Mutating a minibinder against UPF0102 protein H8709_01705

The target is UPF0102 protein H8709_01705 from Eubacteriales, or possibly one domain of it: MSRRDTGRLGEDVCGKVLAAAGYQIVARNYHSRYGEIDLIAQKDGVLAFVEVKARREDSIALPREFVDIKKQRKIIKTALSYLSVTGSPLQPRFDVFEVCLDPSTGKVSGTQHIENAFEAGDIDEIF

The starting design is a helical minibinder of 67 residues: MTIAFIVRLYLYLVQDVDSKEDKIELAIELKNAVKKAGISEEELEETFRKMRLMPYYRNYRKALEEQ

Co-folded model of the target and the binder:
Amino acid sequence: MSRRDTGRLGEDVCGKVLAAAGYQIVARNYHSRYGEIDLIAQKDGVLAFVEVKARREDSIALPREFVDIKKQRKIIKTALSYLSVTGSPLQPRFDVFEVCLDPSTGKVSGTQHIENAFEAGDIDEIF
Amino acid sequence: MTIAFIVRLYLYLVQDVDSKEDKIELAIELKNAVKKAGISEEELEETFRKMRLMPYYRNYRKALEEQ
């Protein structure tokens, strides 16, 4: 299964799992000139900007990794762009949705929604 | 609160931007985000003041004037 096919499966599963959990999916593969956000979803006053990470189970189990700093900056800039277009009043949150795949079948073997996986840096320490 | 969050996004992004064009683009994004959220420019300025970040508000205004 190609990396592109794994990414599409992970995003589809993410959308279904979040919808079943009561989220409204408001955008998929949201593009800005700065980058992309895999899913944007809302529930209970929260606007979640979701990065989907799909991995095969035959990968060595590693500690759950945050999105690297370069990717975080692209997501944050794209989120600001989304807010500039929509003006959503909801509380933004940056999430990770992890999807594990069974290497023998290619099917989803597990998922984990990590709320508040990263924030827009520690701005107070900079100033 | 959405105002403070939007300001934090802007501040996080602007400190790594070197080009004049990119600073102007970020300022436009902030202006549009607050306008779309129904936030007045006066409310935005007061948010920067309460955060003790008025020099950054002035830089934001300067960037808008240079587009």

The site centres on a helical stretch of the target that carries R73, I76, K77, L80, L83 and S84. Around it lie strand residues Q91, P92 and F94, loop residues R33 and Y34, and the tail from A120 to F127. The binder faces it mainly with helices 1 and 2.

All structures here are computed, and every effect on binding is a judgement drawn from how a model scores the predicted interface, with nothing measured. Mutations are always in the binder, and each variant is compared with the parent sequence, the best design up to that point.

What does Y12L, in helix 1, do to the design?

Prediction: The variant ranks far worse. Y12 lies against target R73, I76, A120 and G121, linking the helix to the tail, and with leucine the model cannot place the binder reliably. A shorter, branched side chain probably cannot span that gap.

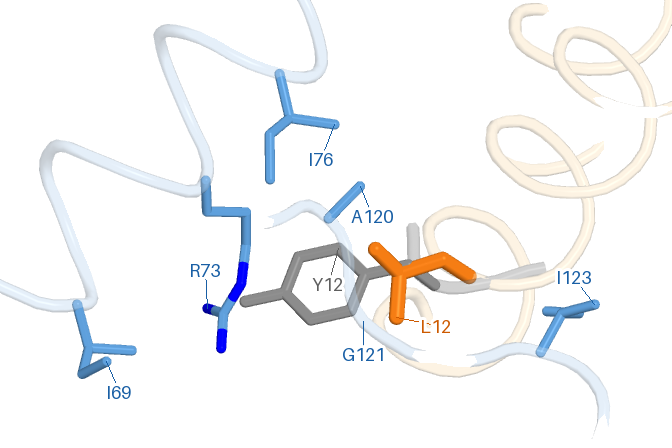
Y12L near target R73, I76, A120 and G121, with the old side chain gray, the new one orange and target residues blue. These views use one predicted model apiece and draw its polar contacts as dashes; the text counts only contacts that most of the models share.

How does L13F, one residue along, compare?

Prediction: It is far inferior by the score. L13 nestles among target I76, K77 and L80, whereas the phenylalanine variant has no dependable binding mode. Both residues are hydrophobic, so the ring's size or shape is the likely problem.

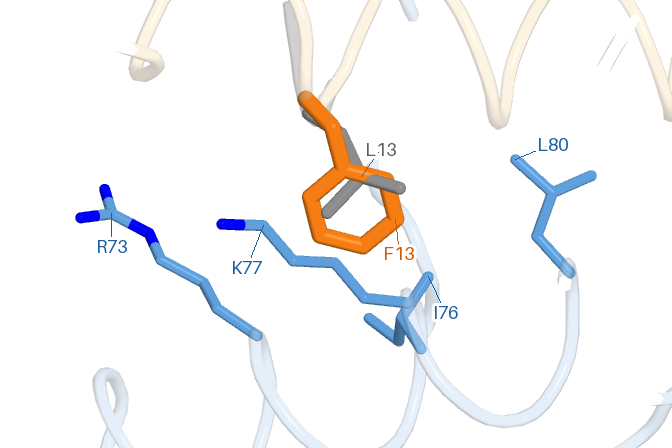
L13F with target R73, I76, K77 and L80.

What follows from F5M/E29K, one mutation in each of the first two helices?

Prediction: The pair is expected to be very harmful. In the parent sequence, F5 touches target P92 and F94, while E29 hydrogen-bonds to target Y34 and S84 and rests against L80 and S81. The variant's position on the target is uncertain. Losing a ring and reversing a charge could each matter, and their effects cannot be separated.

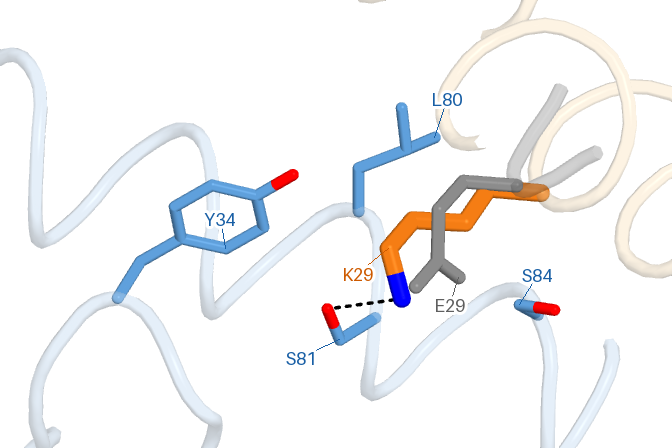
E29K with target Y34, L80, S81 and S84.

How does Y12Q fare?

Prediction: It ranks much worse. Again no trustworthy complex emerges to replace the one in which tyrosine meets the target's helix and tail. Glutamine can hydrogen-bond, but like leucine it lacks the broad ring, which may be what this spot needs.

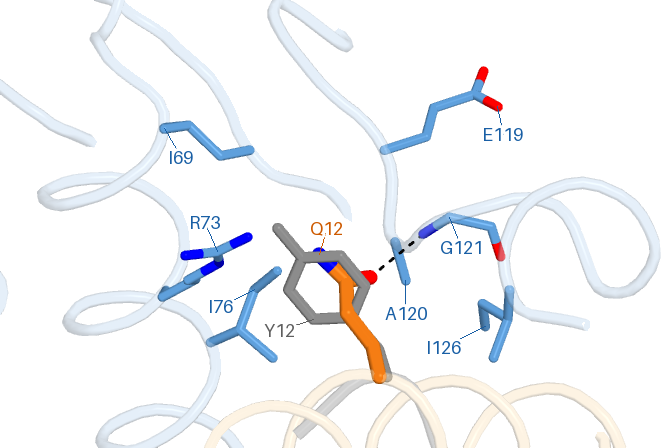
Y12Q with target R73, I76, A120, G121 and their neighbours.

What is the effect of N32E in helix 2?

Prediction: The mutation is predicted to be harmful. Either side chain touches target S84, and elsewhere binder L11 loses touch with target F127. The added negative charge finds no salt-bridge partner, but the contacts do not clearly explain the drop.

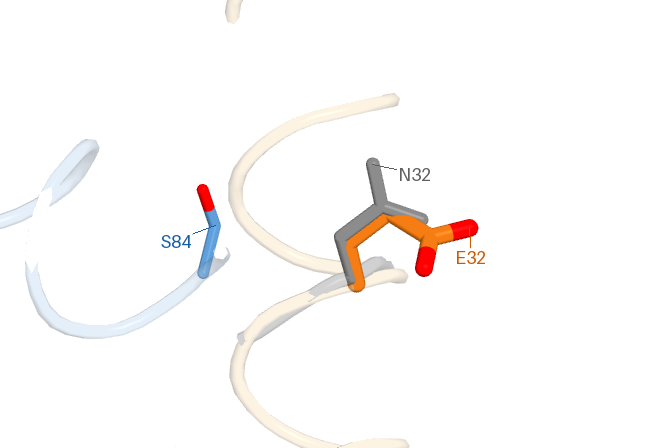
N32E beside target S84.

Where does E25Y, also in helix 2, rank?

Prediction: It ranks about level with the parent sequence. The salt bridge from E25 to target R33 gives way to a tyrosine lying against that arginine, and binder M1 picks up target L83. Aromatic rings pair well with arginine, which may offset the lost charge. The mutation is not kept.

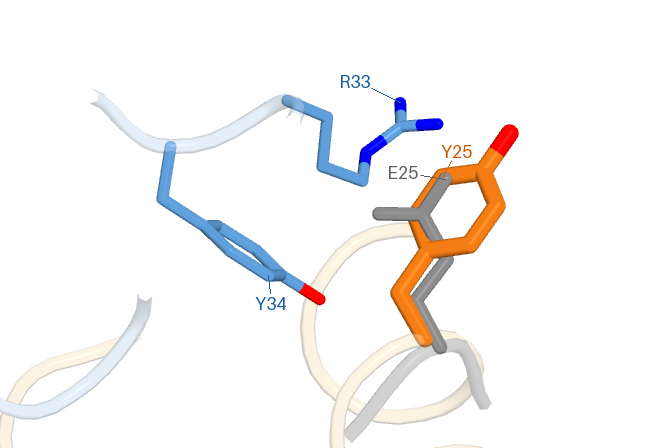
E25Y with target R33 and Y34.

What about Y56L in helix 4?

Prediction: The variant is inferior by the score. Y56 leans on target F127, but leucine holds no lasting contact with the target, and binder L11 also lets go of F127. A looser hold on the end of the tail may contribute.

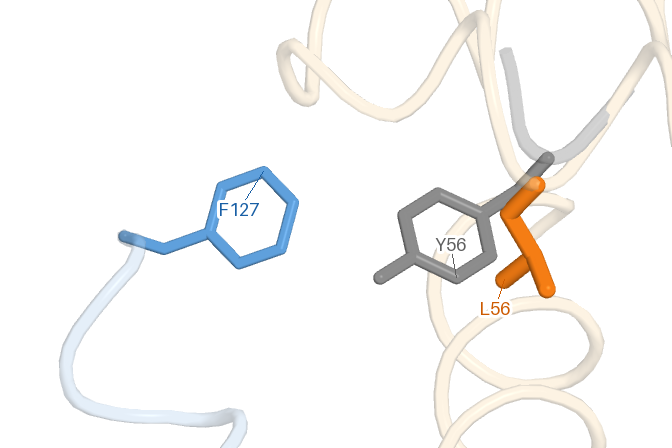
Y56L near target F127.

What happens with D16Q in helix 1?

Prediction: It ranks better. D16 forms a salt bridge with target R73, and glutamine trades this for a hydrogen bond while staying against the arginine. The longer side chain may meet R73 more comfortably, and glutamine generally suits a helix better than aspartate. Binder L11 loses target F127 here too, so that loss alone need not lower a design's rank. D16Q joins the parent sequence.

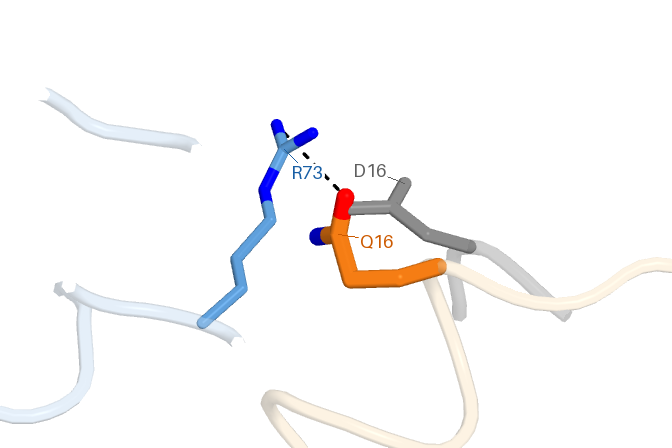
D16Q beside target R73.

How does the design respond to A33N/A37V in helix 2?

Prediction: The pair is predicted to do great harm. A33 sits against target L83 and S84, and A37 against target G87, but the variant cannot be placed with confidence. Alanines allow a close approach, so larger side chains may push the helix away. Either mutation, or both, could be responsible.

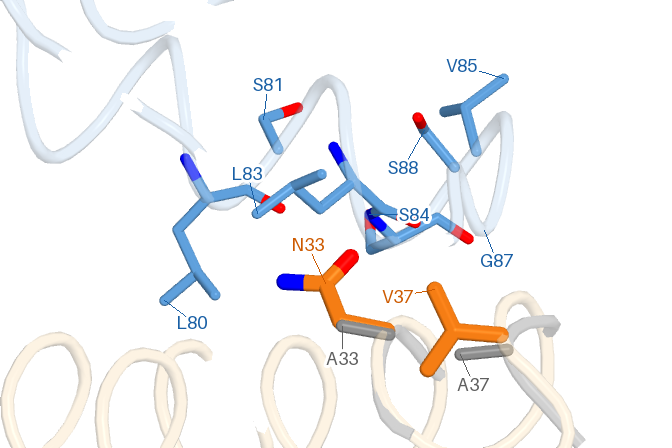
A33N/A37V laid onto the earlier design's pose, with target L83, S84, G87 and nearby residues.

What does E25Q change?

Prediction: The variant ranks worse. Glutamine stays against target R33, with a hydrogen bond in place of the salt bridge, while binder L26 loses target K77. Since tyrosine was tolerated, charge is not the whole story. R33 may favor either an opposite charge or a ring, and glutamine offers neither.

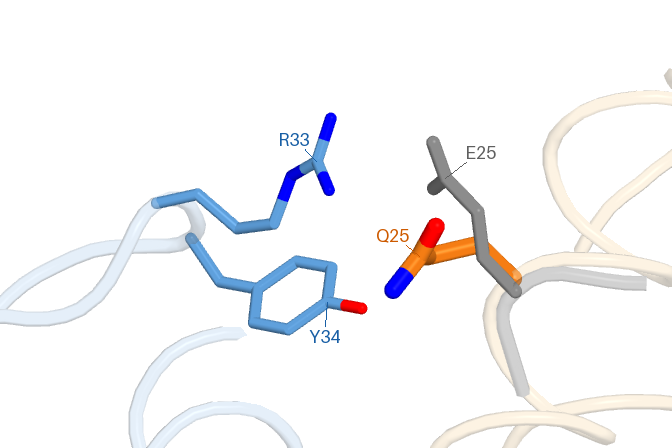
E25Q with target R33 and Y34.

How does I6L/Y56Q, in helices 1 and 4, compare?

Prediction: It is superior by the score. I6 only grazes target L80 and L83, whereas L6 settles against L83. Q56 gives up the tyrosine's contact with target F127, and binder L9 loses target I76. Leucine may fit the hydrophobic patch better, and glutamine may suit an exposed position better than L56 did, but neither mutation is tested alone. Evidently a design can improve without a ring at 56. Both mutations enter the parent sequence.

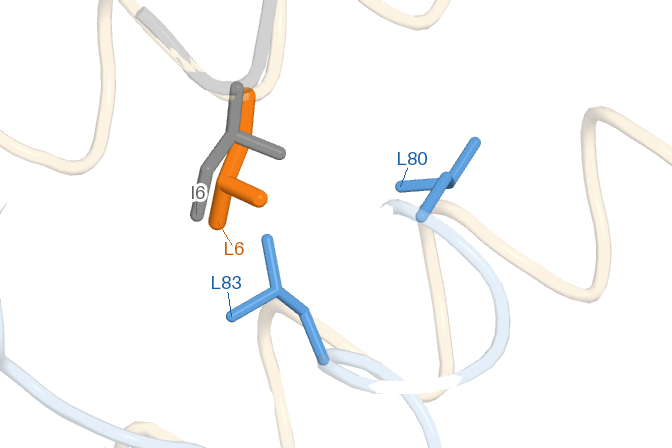
I6L with target L80 and L83.

What is the outcome of R8K in helix 1?

Prediction: It is predicted to be harmless, with no clear gain. Both side chains lie against target I123, presumably through their long aliphatic stems, so the kind of charged tip seems to matter little. The parent sequence keeps R8.

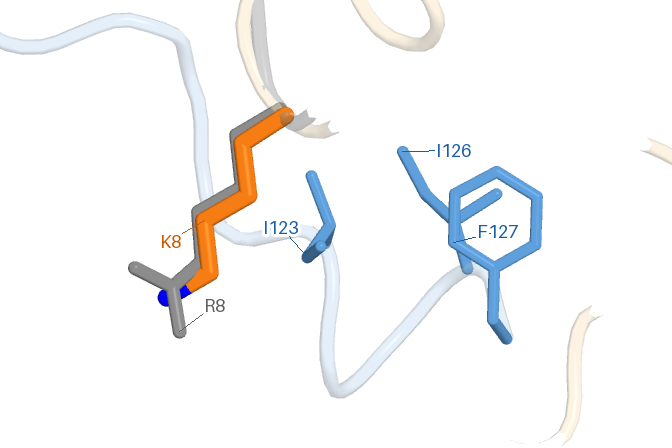
R8K with target I123, I126 and F127.

And L9F, next to it?

Prediction: The ranking is essentially unchanged. L9 touches target F94, while phenylalanine also reaches I76, L83, P92 and A120. Elsewhere binder K36 gains target S84, and binder L13 loses target L80. There seems to be room for a ring, but wider contact does not automatically make a better design. L9 stays.

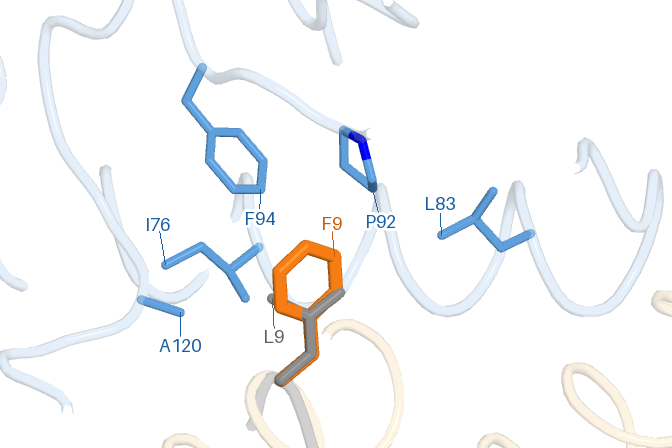
L9F among target I76, L83, P92, F94 and A120.

How does Y12K rank?

Prediction: It ranks far worse. Lysine touches target A120 and hydrogen-bonds to its backbone, but forfeits the tyrosine's contacts with R73, I76 and G121. Binder L9 gains target A120, while binder E25 loses target Y34 and a salt bridge to target K77. As with leucine and glutamine, the likely shortcoming is the missing ring, and a positive charge near R73 may add to it.

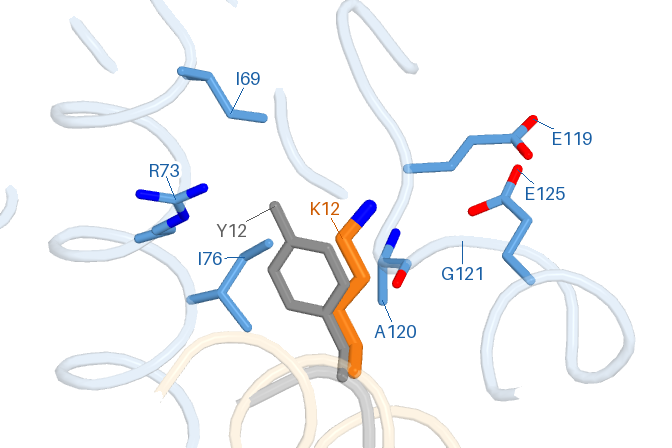
Y12K with target R73, I76, A120, G121 and surrounding residues.

What comes of F5V/E25W?

Prediction: The variant is greatly inferior by the score. In the parent sequence, F5 rests on target P92, and E25 touches target Y34 and forms salt bridges with R33 and K77. After the mutations, the model finds no convincing placement. Valine may be too short or tryptophan too bulky, and the pair does not reveal which matters.

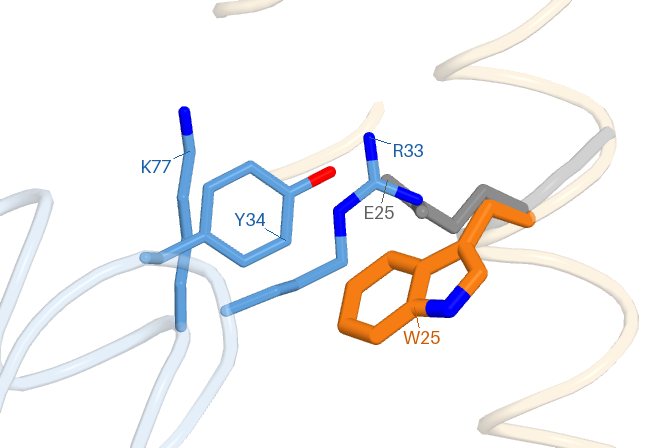
E25W with target R33, Y34 and K77.

What does F5Y do in helix 1?

Prediction: It is predicted to be helpful. Tyrosine keeps the contact with target P92 and extends to target Q91. Rings stack well on proline, and the hydroxyl may suit this more polar edge, although no hydrogen bond is seen. F5Y is carried into the parent sequence.

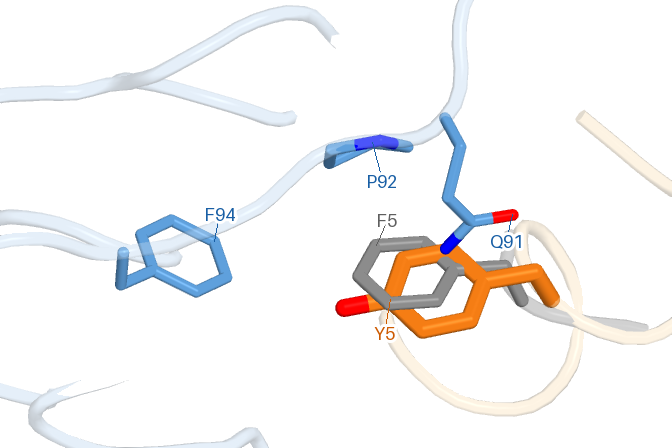
F5Y with target Q91, P92 and F94.

How does E29P, in helix 2, fare?

Prediction: It ranks far worse. Proline retains only target L80, losing the contact with S81 and the hydrogen bonds to Y34 and S84. Binder R8 also loses target I126, and binder E25 its salt bridge to target K77. Neither proline nor the earlier lysine can accept those hydrogen bonds through its side chain, a plausible shared weakness, and proline may distort the helix as well.

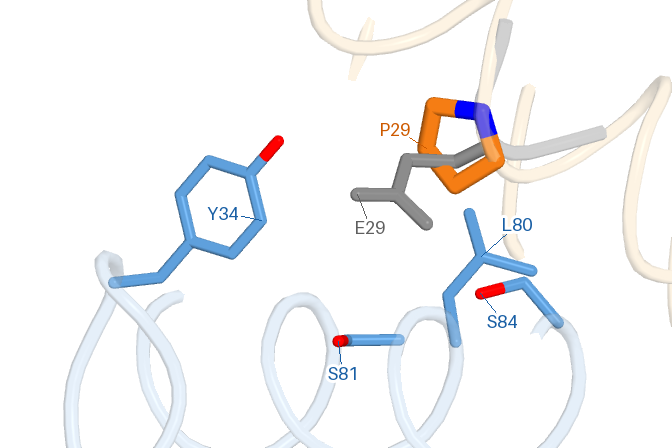
E29P with target Y34, L80, S81 and S84.

The best design overall carries F5Y/I6L/D16Q/Y56Q. It ranks far better than the start, and its interface is predicted with confidence: MTIAYLVRLYLYLVQQVDSKEDKIELAIELKNAVKKAGISEEELEETFRKMRLMPQYRNYRKALEEQ

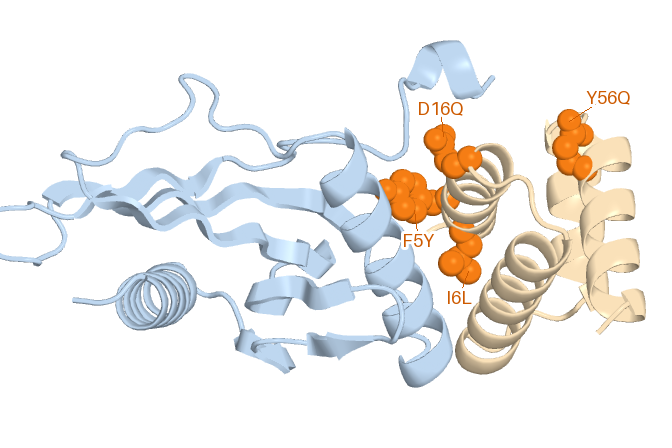
The final complex, with the target pale blue, the binder pale orange and the side chains that differ from the start as orange spheres.

For this target, the predictions favor a binder whose helix 1 offers tyrosine at 12, bridging the target's R73 and I76 to A120 and G121, and leucine at 13 against I76, K77 and L80. They also favor tyrosine at 5 over target Q91 and P92, and glutamine at 16 to hydrogen-bond with target R73. Leucine at 6 and glutamine at 56 are supported as a pair. There is latitude for arginine or lysine at 8, and leucine or phenylalanine at 9.

In helix 2, the predictions favor glutamate at 29 for the target's Y34 and S84, glutamate or tyrosine at 25 facing target R33, and asparagine over glutamate at 32. Alanines at 33 and 37 look safest, though they were only changed together. The predictions argue most strongly against losing the ring at 12, adding one at 13 or placing proline at 29, and less strongly against glutamine at 25 or leucine at 56.